# Fitting a nanobody to the helices of VapC

On the ribonuclease VapC from Pseudomonadota, several helices form a largely hydrophobic surface, bordered by serines and glutamines and by a short loop that leads to an aspartate. This is the patch our nanobody covers.

The target sequence: MTTFFDTNVLVYAVDAGDPVRKEIAIDRFARAIKDDTVALSTQVLQEFYNITTRKLKPPLSTREATSQISQLCAFDVVGATAESVVAAAELAQKHRLQWWDALILEAALRANADVLVSHDGQHGQRFGRLVVENPFHSS

The starting nanobody: QLQLVESGGGLVQAGGSMRLSCAASGSTSIYNMGWHRQAPGKQRELVAAILVFVTIYDDSVKGRFTISRDNTKNTVYLQMNSLKVEDTAVYYCARAKKWGGEADYWGQGTQVTVSS

Computed backbone of the complex, before any changes:
């Protein structure tokens, strides 16, 4: 089983300002790295760095954020290509998704993910065999 | 060149505690760090790993062992509490670049012996 993590879940995992969601995110990620194949995208790493250093309160230092994204490279990280951008645009049109969400969905599909773990989107929504999971939907 | 040096092993009575240290020298690594062990007649097995904001434990040590990391000292620790005779093994510090991949650096190992 391949599990793809959206940026927002990883940001919660380092968010000292929301200890409840932090614990839920850490637990969900820990289960996936134990039991599943974990996948990410370069967009997830880019957004993680930007959000944790620029928006999170308290922010991570640039040294801490660099350490985190470097460690995340231990998993399957899919990159963007010209073809993947076009594919994401088609998904955005077909499913009426916002652009950045369509790029994440495309990356998850190209990684052969069975589950996309995200705070956004509708818990239980399906895209082919891919299922969206919101680990926070009961909290 | 990266070298991993384990220390802290020795003889301890069952129920006791021990802390292992793994000092990394050379270039700083921020990838997977973990502890493995090999008991007599058994294959080497993962005991604990630390990655990003997550720690992973073998079920046999969960609740008794704690892995931690001090980036200022380039050191990874394994705190072992409530030790059992079956914890007797050579403990190795290891680094892997990919999760689930082969370790690319190993320490020489440190013996832990738990007596009844």
């Amino acid at each position: 089983m391949t599990t793809f993590f959206d940026t927002n879940v990883l940001v919660y995992a380092v968010d000292a300002g929301d200890p409840v969601r932090k614990e839920i995110a850490i637990d969900r990620f820990a289960r996936a790295i134990k039991d599943d194949t974990v996948a990410l995208s370069t967009q997830v790493l880019q957004e993680f760095y930007n959000i944790t250093t620029r928006k999170l309160k308290p922010p991570l230092s640039t040294r801490e954020a660099t350490s985190q994204i470097s460690q995340l490279c231990a998993f399957d990280v899919v990159g963007a290509t010209a073809e993947s951008v076009v594919a994401a645009a088609e998904l955005a049109q077909k499913h009426r998704l916002q652009w950045w969400d369509a790029l994440i969905l495309e990356a998850a599909l190209r990684a052969n993910a069975d589950v996309l773990v995200s705070h956004d989107g509708q818990h239980g929504q399906r895209f082919g065999r891919l299922v969206v999971e919101n680990p926070f939907h009961s909290s | 060149q990266l070298q991993l040096v384990e220390s802290g092993g020795g003889l301890v009575q069952a129920g006791g505690s021990m802390r292992l240290s793994c000092a990394a020298s050379g270039s700083t690594s921020i990838y997977n760090m973990g502890w493995h062990r090999q008991a007599p007649g058994k294959q080497r097995e993962l005991v604990a790993a630390i990655l990003v904001f997550v720690t992973i434990y073998d079920d046999s040590v969960k609740g008794r062992f704690t892995i931690s990391r001090d980036n200022t000292k380039n050191t990874v620790y394994l705190q072992m509490n409530s030790l059992k005779v079956e914890d007797t093994a050579v403990y190795y510090c290891a680094r892997a670049k990919k999760w689930g991949g082969e370790a690319d650096y190993w320490g020489q190992g440190t013996q832990v012996t738990v007596s009844s």

All structures and binding effects here come from computation, not from measurement. Each trial makes one or more swaps in the parent sequence, the best nanobody so far, and is compared with it. Numbering runs sequentially along each chain rather than by an antibody scheme, and residues are the nanobody's unless marked as the target's.

## CDR1 and CDR3 along the rim

Trial 1 is I30M+Y31N+W99L. Ile30 grazes target Gln71, Tyr31 rests on target Ser70, and Trp99 lies against target Ile33, Ala74 and Phe75, hydrogen bonding to the backbone of the first two. The result is a large predicted loss. No reliable binding pose emerges; removing the broad indole ring is a plausible cause, though the three swaps are not separated.

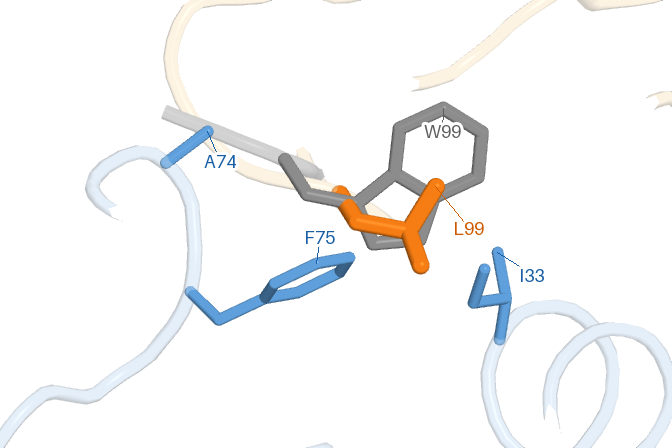
W99L beside target Ile33, Ala74 and Phe75, with the old side chain gray, the new one orange and target residues blue. Only one of the repeated predictions is pictured each time, with dashes for its possible hydrogen bonds; a bond that most other predictions lack is treated as absent in the text.

Trial 2 makes I30V+K97P+K98R. Ile30 and Lys97 only brush the target, while Lys98 leans on target Ala74 and hydrogen bonds to the backbone of target Cys73. Predicted binding is about unchanged, and the parent sequence stays. Arg98 bonds to the backbone of target Ala74 and forms a salt bridge with target Asp76, without a net benefit in this combination.

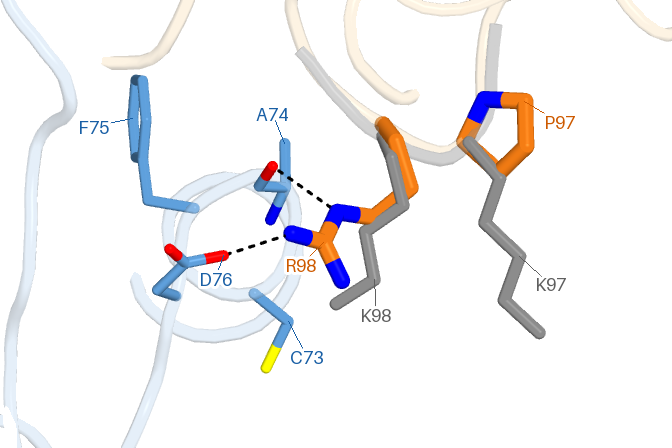
K98R and K97P near target Cys73, Ala74, Phe75 and Asp76.

## CDR2 between the helices

In trial 3, Y31F+V52I+I56Q, Tyr31 starts on target Ser70, Val52 on target Gln71 and Leu72, and Ile56 at the edge of target Ile33. The swaps are expected to make little difference and are dropped. Ile52 additionally reaches target Phe29 and Gln68, but Gln56 finds no steady partner and Trp99 loses a hydrogen bond, so the effects may cancel.

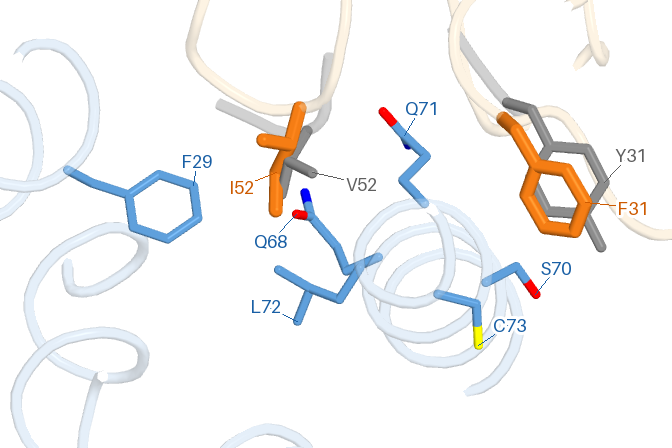
V52I and Y31F with target Phe29, Gln68, Ser70, Gln71 and Leu72.

Trial 4 is L51I+V52S. Leu51 touches target Gln71 and Phe75, and Val52 sits against target Gln71 and Leu72, its backbone bonded to that glutamine. The pair is expected to help and enters the parent sequence. Ile51 stays on target Phe75, while Ser52 keeps the backbone bond and adds a hydrogen bond to target Gln68. Either that bond or isoleucine's different shape could be responsible.

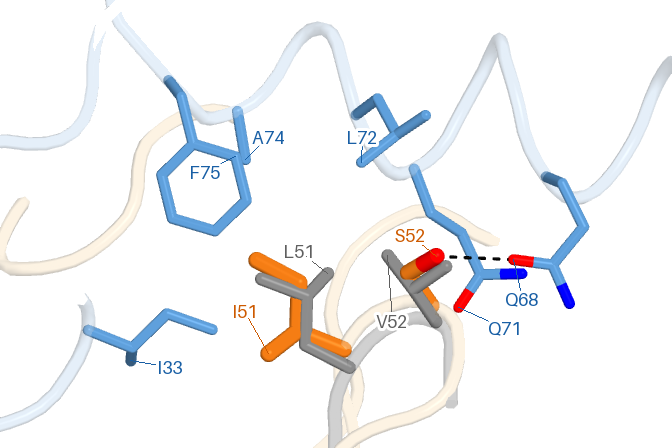
V52S and L51I among target Gln68, Gln71, Leu72 and Phe75.

Trial 5, I51Q+A96L, replaces Ile51, which rests on target Phe75, and Ala96, which has no lasting contact. This is expected to hurt badly, and the nanobody can no longer be placed with confidence. A polar amide probably suits the phenyl ring poorly, though the larger Leu96 might also disturb CDR3.

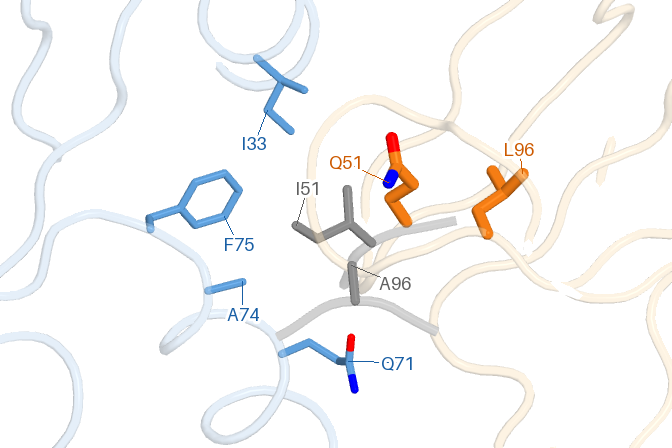
I51Q and A96L with target Ile33, Gln71, Ala74 and Phe75.

Trial 6 brings T28I+I56L+K97L. Thr28 has no steady contact, Ile56 lies on target Ile33, and Lys97 skims target Cys73 and Ala74. A predicted gain carries all three forward. Leu56 spans target Ala30 and Ile33, and CDR1 resettles: the Ser29 backbone bonds to target Ser67 and Gln71, and Ile30 replaces Tyr31 on target Ser70. Both the wider hydrophobic contact and the loop adjustment may contribute.

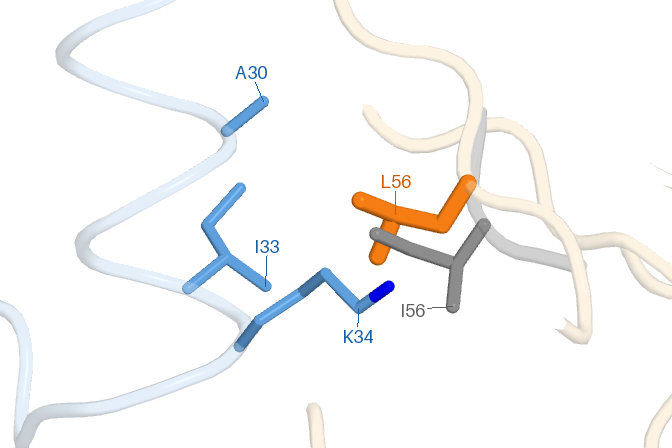
I56L beside target Ala30, Ile33 and Lys34.

Trial 7 is a single swap, F53T. The Phe53 ring nestles among target Leu10, Ala13, Val14 and Phe29, and its backbone bonds to target Gln68. The prediction is roughly neutral, so Phe53 stays. Thr53 touches target Ala13 and Ile26; the contacts do not explain why losing the ring costs so little.

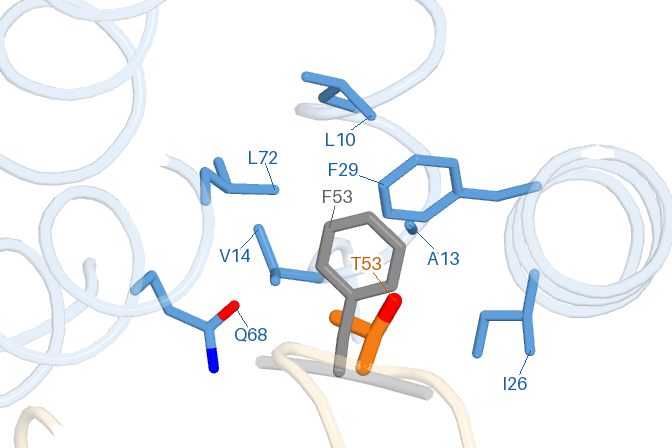
F53T among target Leu10, Ala13, Val14, Ile26 and Phe29.

Trial 8, I51N+S52R, changes the partner of target Phe75 and the serine that contacts target Gln68, Gln71 and Leu72. A heavy predicted loss follows, with no dependable pose. A polar residue at position 51 is again suspect, and arginine may be too long for the space at 52.

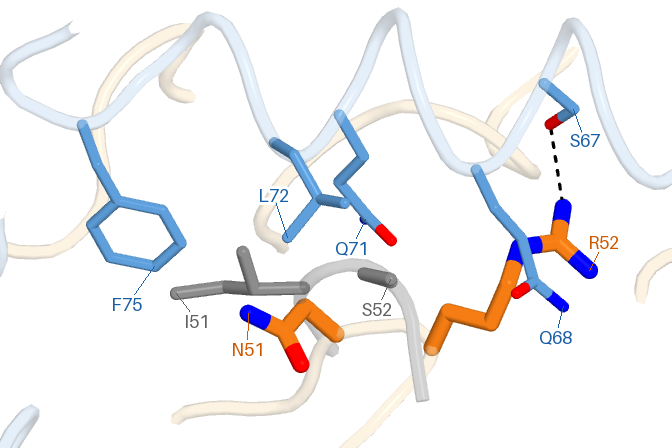
S52R and I51N near target Gln68, Gln71, Leu72 and Phe75.

## Where CDR1 and CDR2 meet the target

Trial 9 combines N32Y+I51F+W99I. Asn32 lightly touches target Gln71 and Ala74, Ile51 meets target Phe75, and Trp99 covers target Ile33 and Phe75 while bonding to the target backbone. The set is expected to hurt greatly. Phe51 contacts target Gln71, Ala74 and Phe75, but Tyr32 makes only glancing contact, Ile99 retains just target Ile33, and Lys98 loses its hold. As in trial 1, removing tryptophan may loosen CDR3.

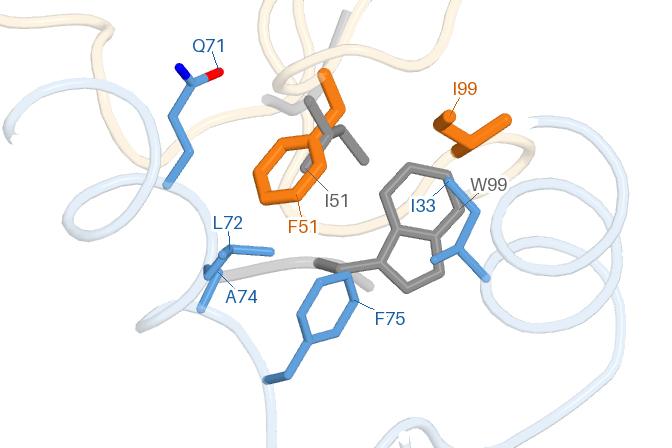
I51F and W99I with target Ile33, Gln71, Ala74 and Phe75.

Trial 10 is S29T+N32I+V54Y. Ser29 bonds through its backbone to target Ser67 and Gln71, Asn32 brushes target Gln71 and Ala74, and Val54 rests on target Phe29, Ala30 and Ile33. This gives a predicted loss. Tyr54 keeps valine's partners, but Leu56 comes off the helix and Asp59 loses a salt bridge with target Lys34. The bulky ring may displace its neighbors, although Ile32, now against target Ala74, could share the blame.

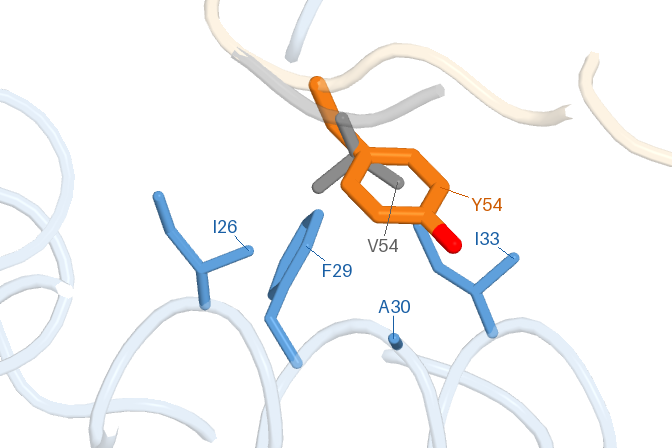
V54Y against target Ile26, Phe29, Ala30 and Ile33.

Trial 11, S29D+N32V+L56A, alters the same two CDR1 residues along with Leu56, which covers target Ala30 and Ile33. The predicted loss is large. All three new residues hardly reach the target, and the backbone bonds at position 29 disappear. Alanine is probably too short to replace leucine, but the CDR1 swaps may matter as much.

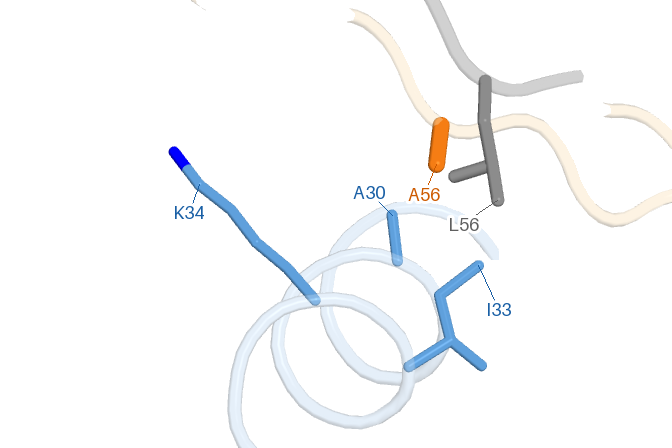
L56A beside target Ala30, Ile33 and Lys34.

In trial 12, I50L+Y57L, the old residues graze target Gln71 and Lys34, respectively. Expected binding holds about level, and neither swap is kept. Leu50 remains marginal and Leu57 gains a backbone hydrogen bond to target Lys34, so these side chains seem to do little directly at the interface.

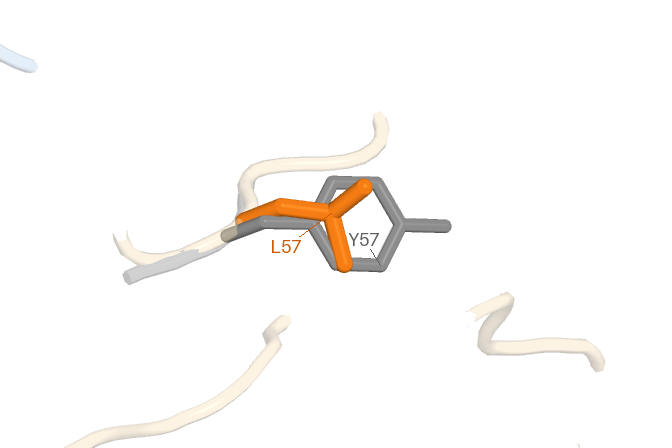
Y57L, with no target residue near enough to be drawn.

Trial 13 makes I30V+N32D+I50L. Ile30 sits on target Ser70, while Asn32 and Ile50 both skim target Gln71. Together the swaps are expected to hurt severely. Their contacts hardly change and offer no explanation. Since I30V and I50L each appeared in a neutral trial, suspicion falls on Asp32, whose charge may be costly so close to the interface.

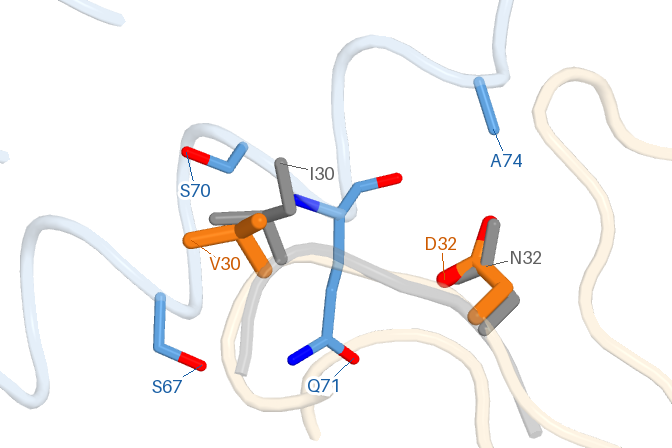
I30V and N32D near target Ser67, Ser70, Gln71 and Ala74.

## From target Gln68 to Asp76

Trial 14, S52V, restores the starting residue where serine hydrogen bonds to target Gln68 and Gln71 and touches target Leu72. It is a predicted gain and joins the parent sequence. Val52 gives up those bonds and fits against all three residues, while Ile51 now reaches target Ile33. Nonpolar packing appears to be worth more here, which suggests that trial 4 owed its gain to L51I, or that the swaps since then changed the preference.

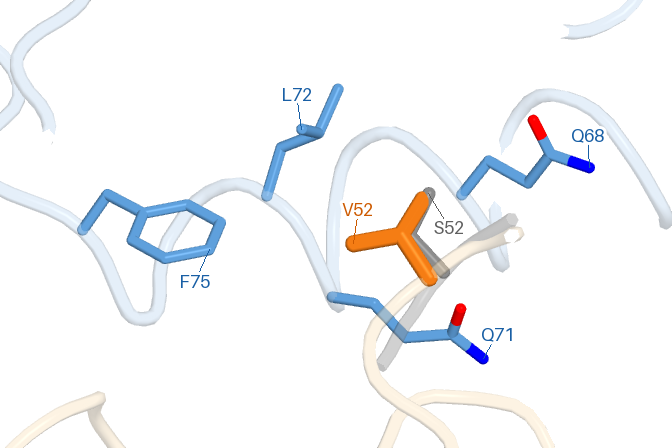
S52V among target Gln68, Gln71, Leu72 and Phe75.

Trial 15 is Y31W+I51F+K98R. In the parent sequence, Tyr31 just reaches target Gln71, Ile51 lies on target Ile33 and Phe75, and Lys98 grazes target Ala74. The combination is expected to help and is kept. Trp31 stays peripheral, Phe51 holds the same partners with a larger surface, and Arg98 bonds to the backbone of target Ala74 and pairs with target Asp76. The ring and the salt bridge are plausible contributors, but neither is isolated, and each appeared earlier in a set that brought no gain.

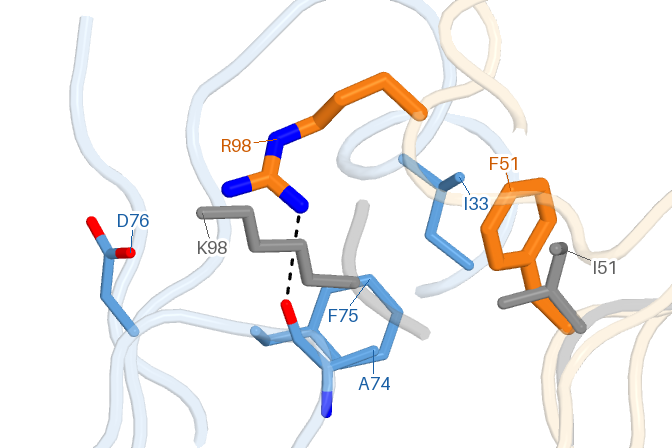
I51F and K98R with target Ile33, Ala74, Phe75 and Asp76.

## The whole interface

The best design comes from trial 15. It carries T28I+Y31W+I56L+K97L+K98R and L51F relative to the start, for a large predicted gain and a confidently modelled interface.

Its sequence: QLQLVESGGGLVQAGGSMRLSCAASGSISIWNMGWHRQAPGKQRELVAAIFVFVTLYDDSVKGRFTISRDNTKNTVYLQMNSLKVEDTAVYYCARALRWGGEADYWGQGTQVTVSS

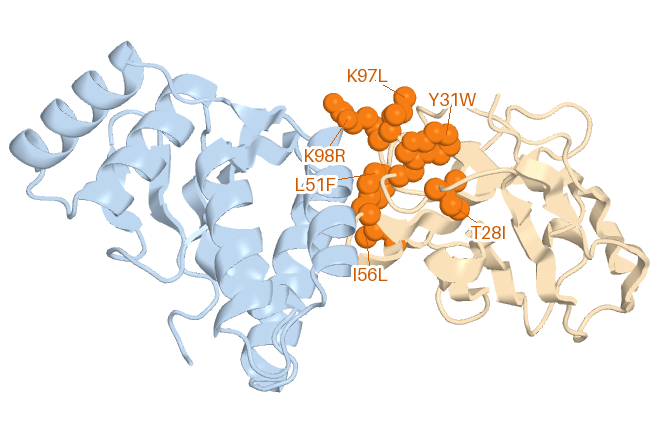
The final complex, with the target pale blue, the nanobody pale orange and side chains that differ from the start as orange spheres.

The predictions favor a hydrophobic CDR2 at the center of this site. Phe51 covers target Ile33 and Phe75, compact Val52 fits against target Gln68, Gln71 and Leu72, and Val54 and Leu56 follow the target helix from Ile26 to Lys34. Phe53 occupies a nonpolar pocket, although threonine does about as well.

Around that center, they favor Trp99 against target Ile33, Arg98 within reach of target Asp76, and a neutral Asn32, which in the final design hydrogen bonds to target Gln71, as does the backbone of Ser29.

They argue against polar residues at 51, arginine at 52, a bulky ring at 54, alanine at 56, and replacing Ser29, Asn32 or Trp99. Each of these cautions comes from swaps made in combination, so the blame on any one position remains an inference.